# Fitting a minibinder to the helical face of a DUF6165 family protein

The surface this binder covers is mostly helical, with exposed hydrophobic side chains among many charged ones. It belongs to a DUF6165 family protein from Methylocystis sp. MJC1, and the binder is a 90-residue helical miniprotein. All structures and outcomes here are computed predictions, so real binding may differ.

Target sequence: MTNRQSISGNNEPLMLPASIGELFDRISILELKEHHIADVKKLSNVRQELKLLRETECRLRLATSDLASVRRELAEVNAALWAIEDEIRECERRGDFGSRFIELARSVYLQNDRRSALKYRLNQLCGSSLVEEKSYC

Starting binder: LFEIIEKLINEPSNIAEELYEMVDNVDPTTEGGRNFKNIFYVALAVRGLRAMLRKGGLSEEEREETERKLEEYKEILRELMRKVEVFADR

Modelled complex:
């Protein structure tokens, strides 16, 4: 049995992410997959999930310029992580555990710290509308 | 998680490949998934630094720098594992 969303082909709505930061993080990851994945079936699944998350974003009516800047930084961090993990796997395939591999591995945790801070900041910018607002959405 | 990390650090065989598949299946958008990936890749760095010291052939300066980095990365690993609470108690 798999706990993954292996059954999303019948157009059921996805569960909302636990936070706004998680929503944007998931969107940015799916956008990276859309650019990198060539398999037609996988790409179709990515696009379907992305559409649903973007519809969720629209329903939340989150429109501030501060969000755009932080979202861009988050997308940049996720793109960096994608590239770093690709490079680590190339090094691992060669059996190359030298200095470059070690610096790449260090970069993963540094970038993930930044990712977490950006998600927190997104939650702060939007969390007052979800947590404090008792619903002016 | 502790046992997986200890195996990774100490085992030179194909265990890393199995853990890579596990890492590939981790959801990177969740806090738990990110924490697992952080721990995994820092543990790989610790493993690589230890392998460099074990292999030999380093100059004295290179050996000293490698030992310094190894201690730095071990501390980072301890901090990362500390942040991931043991949920087995629940």
């Amino acid at each position: 049995m798999t706990n993954r969303q292996s059954i999303s082909g019948n157009n059921e709505p996805l569960m909302l992410p636990a936070s706004i930061g998680e929503l944007f993080d998931r969107i940015s990851i799916l956008e990276l997959k859309e650019h990198h994945i060539a398999d037609v079936k996988k790409l179709s699944n990515v696009r379907q999930e992305l559409k649903l998350l973007r519809e969720t974003e629209c329903r939340l009516r989150l429109a501030t310029s501060d969000l755009a800047s932080v979202r861009r930084e988050l997308a940049e961090v996720n793109a960096a992580l994608w590239a770093i993990e690709d490079e680590i796997r190339e090094c691992e395939r060669r059996g190359d555990f030298g200095s470059r591999f070690i610096e790449l591995a260090r970069s993963v945790y540094l970038q993930n710290d930044r990712r977490s801070a950006l998600k927190y900041r997104l939650n702060q910018l939007c969390g007052s509308s979800l947590v404090e607002e008792k619903s002016y959405c | 998680l502790f046992e997986i990390i200890e195996k990774l650090i100490n085992e030179p065989s194909n265990i890393a490949e199995e853990l890579y598949e596990m890492v590939d299946n981790v959801d990177p958008t969740t806090e738990g998934g990110r924490n697992f990936k952080n721990i995994f890749y820092v543990a790989l760095a610790v493993r690589g630094l230890r392998a460099m010291l074990r292999k030999g052939g380093l100059s004295e300066e290179e050996r000293e720098e490698t030992e310094r980095k190894l201690e730095e990365y071990k501390e980072i690993l301890r901090e990362l594992m500390r942040k991931v609470e043991v949920f087995a108690d629940r």

Each variant is compared with the parent sequence, meaning the best design so far. Substitutions always refer to the binder.

## The loop and the edges of the interface

D27E, in the loop before helix 3, is expected to reduce affinity. The original aspartate forms a salt bridge with target R26, whereas the variant cannot be placed reliably on the target. Glutamate keeps the charge but adds a methylene, so reach and geometry probably matter here.

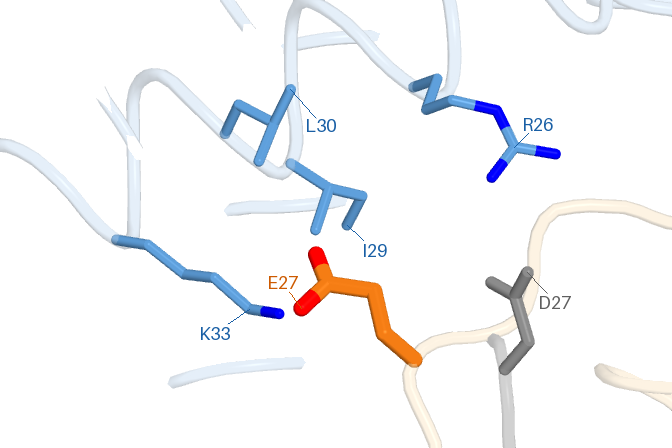
D27E near target R26, I29, L30 and K33, overlaid on the parent pose, with the old side chain gray, the new one orange and target residues blue. Each close-up shows one of several predicted models, with close polar atoms joined by dashes; only those that persist from model to model count as bonds in the text.

L80A, in helix 4, is computed to be neutral, and the parent sequence stays. The leucine only grazes target Y109, and alanine makes no lasting contact. Although binder Y20 also loses its packing against target E92, the shorter side chain seems to cost little.

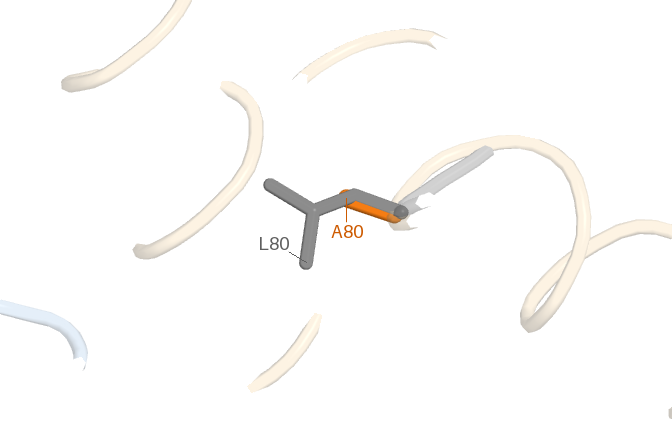
L80A with the old binder overlaid on the new pose and no target residue close enough to draw.

M52Q, in helix 3, is expected to enhance affinity and joins the parent sequence. Methionine lightly touches target F97 and I102, while glutamine also brushes G98 and S99. An amide may suit this edge, where the target's loop offers polar groups, though such faint contacts do not fully explain the gain.

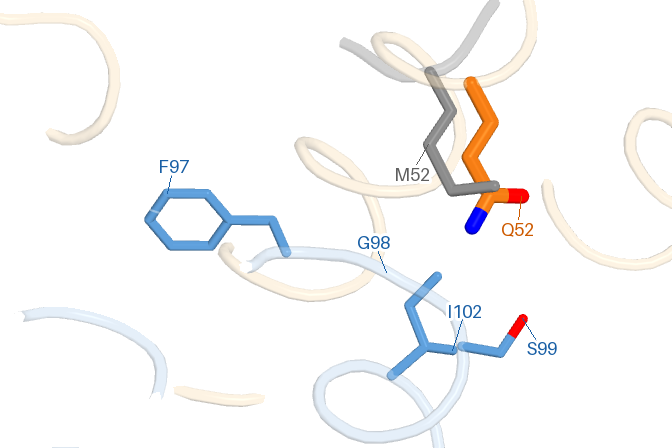
M52Q beside target F97, G98, S99 and I102.

## Helix 3 and its flanking contacts

Y41F+E72S, spanning helices 3 and 4, is expected to be a much weaker binder. In the parent, Y41 rests against target E85, I88, A105 and V108, and E72 pairs with target R106. The variant gives up a hydroxyl and a negative charge and has no dependable binding pose. The two effects cannot be separated here.

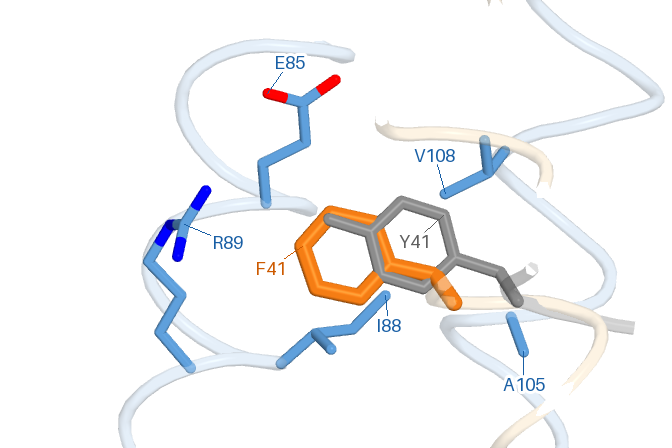
Y41F among target E85, I88, R89, A105 and V108.

A45V, in helix 3, is computed to be unfavorable. Alanine sits against target I102, but valine meets A105 instead. Binder Y73 gains a hydrogen bond to target R106, while the distant binder T29 loses contacts with target D25 and K119. The branched side chain may disturb how the binder seats.

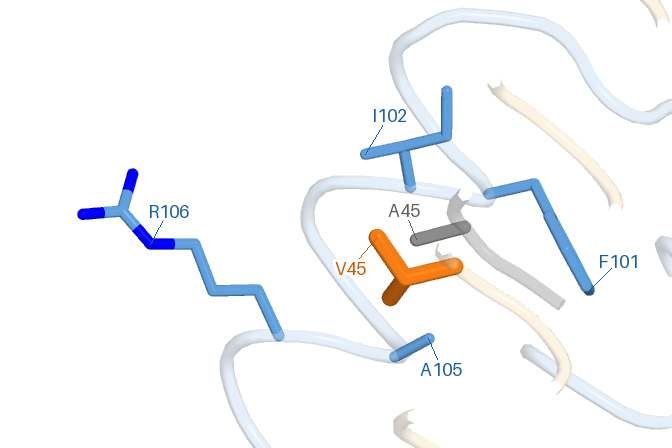
A45V near target F101, I102, A105 and R106.

Back in the loop, D27L is expected to reduce affinity. Leucine cannot replace the salt bridge to target R26 and finds no stable partner, and binder T29 loses its own hydrogen bond to that arginine. Together with D27E, this suggests a preference for a short, acidic side chain.

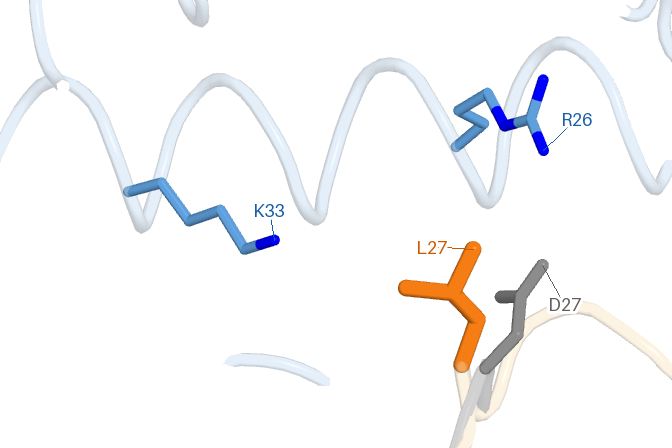
D27L with target R26 and K33.

Y41V is computed to be strongly unfavorable. The tyrosine ring spans target E85, I88, A105 and V108, and with valine no convincing complex emerges. Valine is hydrophobic too, but probably too short to fill the space against these target helices.

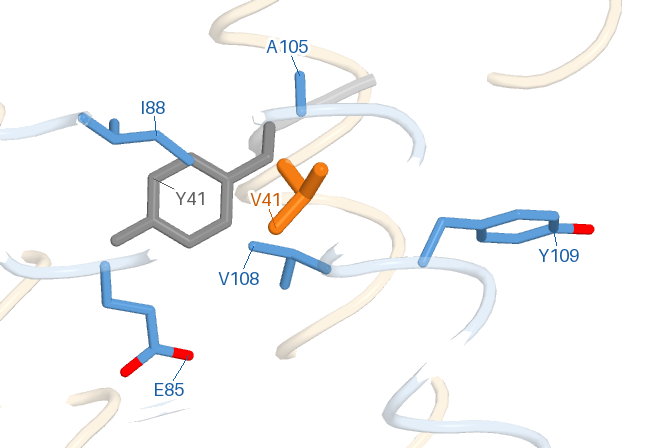
Y41V facing target E85, I88, A105, V108 and Y109.

The helix 3 pair R34Y+K37Y is expected to give a weaker binder. Tyrosine at 34 keeps contact with target N112 and removes a positive charge near target R115 and K119, but no longer packs against R115. At 37, a salt bridge with target E85 gives way to glancing contacts, and binder E72 also loses its bridge to target R106. The lost ion pairs plausibly outweigh any relief from repulsion.

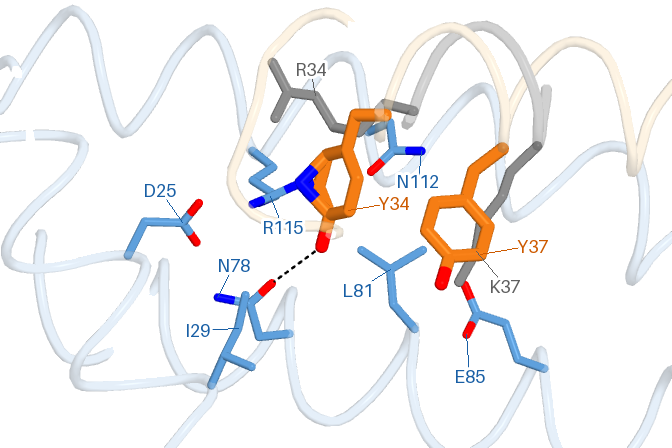
R34Y+K37Y near target D25, E85, N112 and R115.

## Helix 4 opposite target R106

E72L is expected to reduce affinity sharply. The glutamate's salt bridge to target R106 is no longer possible, and the binder's placement becomes uncertain. Leucine has roughly similar bulk but offers nothing to balance the arginine's charge.

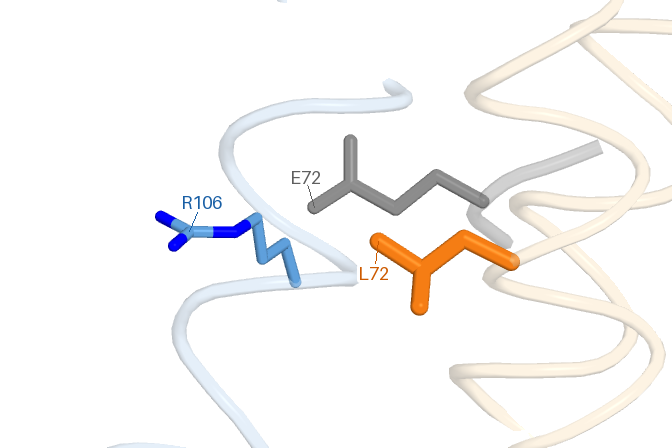
E72L opposite target R106.

E72A is computed to be unfavorable. Alanine loses the salt bridge and makes no persistent contact. Added packing of binder N38 against target N112, and of binder V42 against target Y109, does not compensate. The penalty is milder than with leucine, perhaps because alanine avoids putting nonpolar bulk beside a charged group.

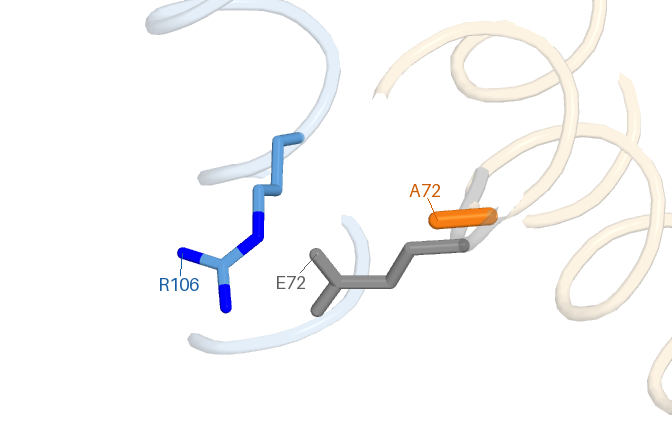
E72A opposite target R106.

## The polar rim and the patch around target Y109

With Y20H, in helix 2, the design is expected to be a weaker binder. Tyrosine lies against target R89 and E92, while histidine contacts only E92, adding a hydrogen bond to it. Binder T29 and K37 lose contacts too. The larger ring's coverage appears to be worth more than the new bond.

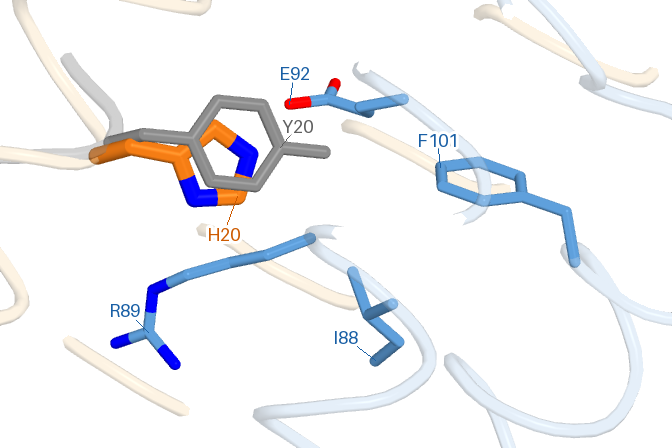
Y20H beside target I88, R89, E92 and F101.

T29Y+V42L, in the loop and helix 3, is computed to be unfavorable. Leucine packs more fully against target Y109 than valine does. Tyrosine lies against target R26 and I29 but lacks threonine's hydrogen bonds to R26 and K119, and the salt bridge from binder D27 disappears. Disruption of the loop's polar network is a plausible cause, although neither substitution is tested alone.

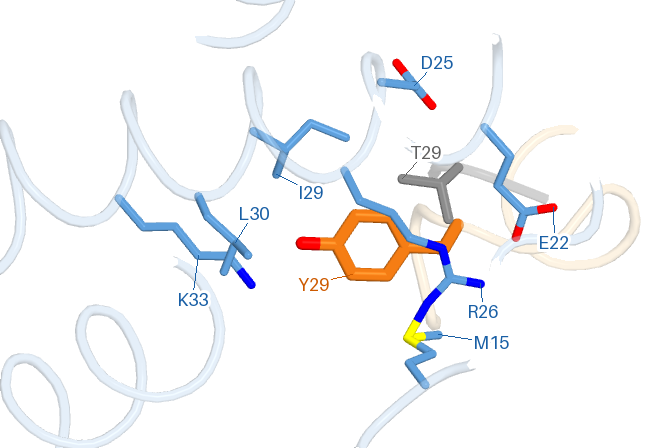
T29Y near target E22, D25, R26 and I29.

N38Q, in helix 3, is expected to enhance affinity, making M52Q+N38Q the parent sequence. Asparagine contacts target Y109 and hydrogen-bonds to target N112, whereas glutamine simply packs against N112. The benefit may be indirect: binder R34 gains a salt bridge with target D25, and binder E79 a hydrogen bond to target Y109, even as binder Y20 and T29 give up some contacts.

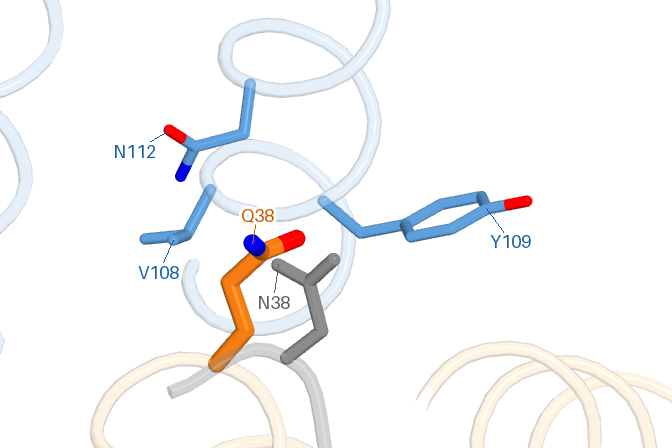
N38Q beside target V108, Y109 and N112.

## Helices 3 and 4 around target I102

Q52F+E72I is expected to be a far weaker binder. Phenylalanine only skims target F97 and G98, and isoleucine forfeits the salt bridge to target R106. The binder shifts, gaining a bridge from its E17 to target R93 but losing the one from its R34 to target D25, along with Y41's packing against target A105. Earlier variants make position 72 the likelier cause, without clearing Q52F.

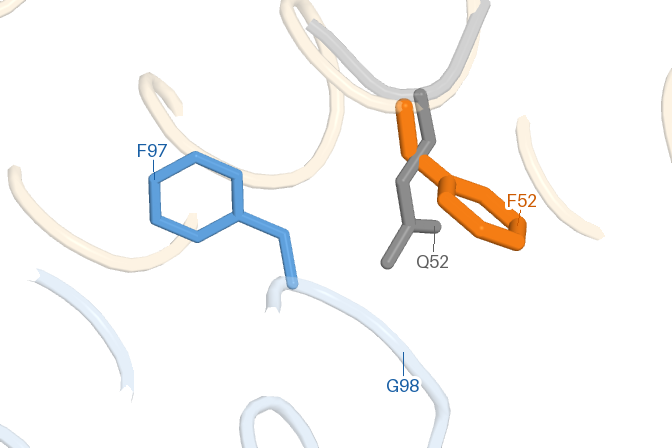
Q52F near target F97 and G98, with the old binder overlaid on the new pose.

E72M is computed to be highly unfavorable. Without the glutamate that pairs with target R106, there is again no well-defined pose. Methionine is long and flexible, so the missing ingredient appears to be the carboxylate.

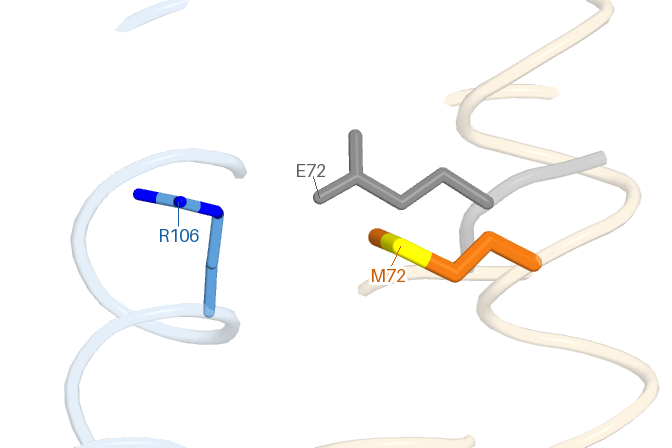
E72M opposite target R106.

Y41L+Y73T is expected to reduce affinity greatly. It removes both the helix 3 ring that covers target I88, A105 and V108 and the helix 4 tyrosine that lies against target I102 and R106, hydrogen-bonding to the I102 backbone. No reliable complex results. The smaller side chains probably leave too much surface unfilled, though their separate costs are unknown.

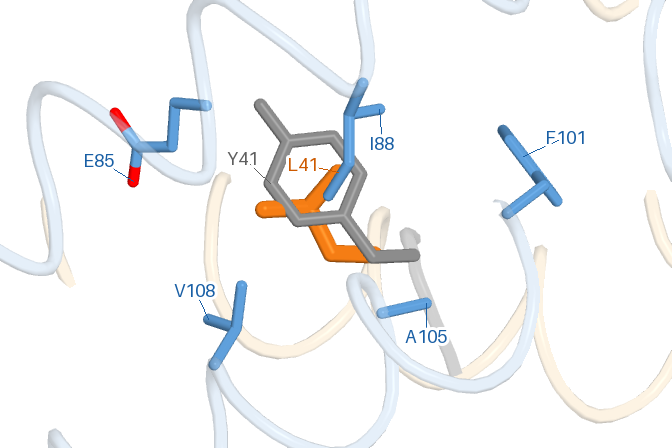
Y41L among target E85, I88, F101, A105 and V108.

Q38N+G48A, both in helix 3, is expected to be a stronger binder and becomes the parent sequence. The restored asparagine regains its contacts with target Y109 and N112. Where glycine hardly reaches target F97 and I102, alanine packs against F101. The pose shifts, and binder Y20 adds packing against target R89 and a hydrogen bond to target E92.

This design differs from the earlier M52Q parent only by G48A, which points to alanine as the useful change. Its methyl group may fill a small gap, and alanine generally stabilizes helices better than glycine.

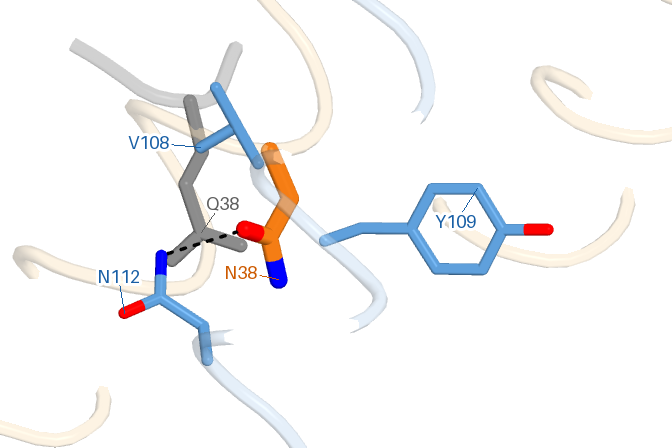
Q38N beside target V108, Y109 and N112.

In this background, A45V is computed to be strongly unfavorable. Valine touches target A105 as well as I102, but binder E72 loses its salt bridge, and binder Y73 trades its hydrogen bond to the target I102 backbone for one to R106. Both A45V variants suggest that extra bulk here comes at the expense of polar contacts elsewhere.

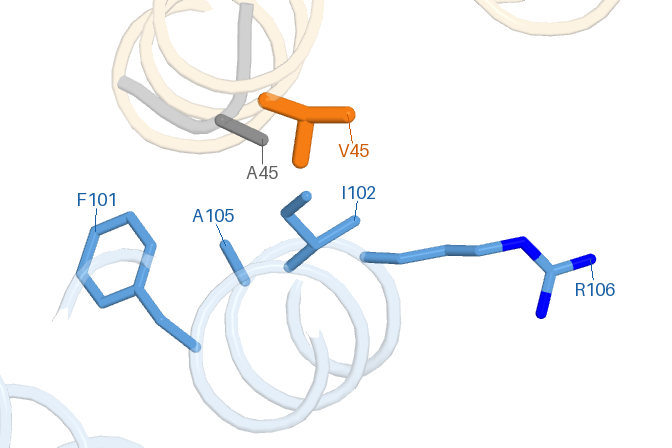
A45V near target F101, I102, A105 and R106.

## The loop beside target D25 and R26

T29S is expected to reduce affinity. Serine keeps the packing and hydrogen bond with target R26, but loses contact with target D25 and the backbone hydrogen bond to target K119. Threonine's methyl group probably helps both to pack and to hold the loop in shape.

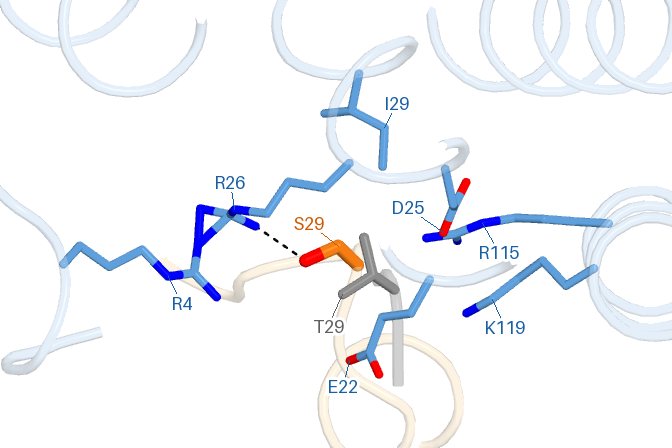
T29S near target D25, R26, R115 and K119.

## The interface as a whole

The best design is G48A+M52Q, which is expected to be a much stronger binder than the starting sequence. In its confidently predicted interface, A48 rests against target F101 and Q52 hydrogen-bonds to the backbone of target F97.

Final binder: LFEIIEKLINEPSNIAEELYEMVDNVDPTTEGGRNFKNIFYVALAVRALRAQLRKGGLSEEEREETERKLEEYKEILRELMRKVEVFADR

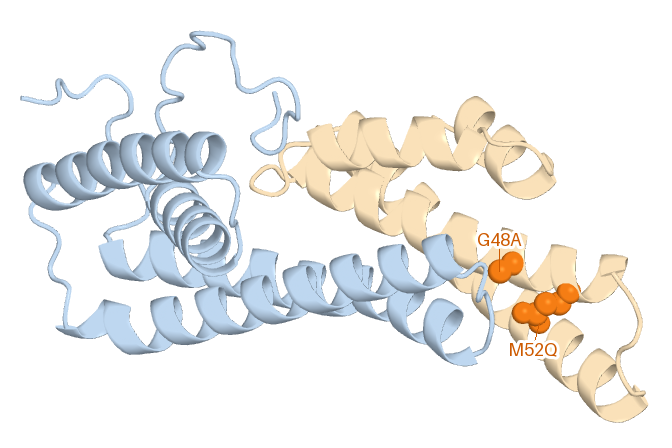
The final complex, with the target pale blue, the binder pale orange and the G48A and M52Q side chains as orange spheres.

The predictions favor a packed center held by well-placed polar contacts. On the binder, that means tyrosine at 41 against target I88, A105 and V108, and glutamate at 72 to pair with target R106. Tyrosine is preferred to histidine at 20, and Y73 looks worth keeping, though it is never changed alone. Against target F101 and I102, alanine suits binder positions 45 and 48, with glutamine at 52 on the edge. The binder's loop does best with D27 and T29 facing target R26.

The predictions disfavor nonpolar replacements at 72, a small aliphatic residue at 41, valine at 45 and paired tyrosines at 34 and 37. In the loop, even conservative substitutions at 27 and 29 are expected to cost affinity.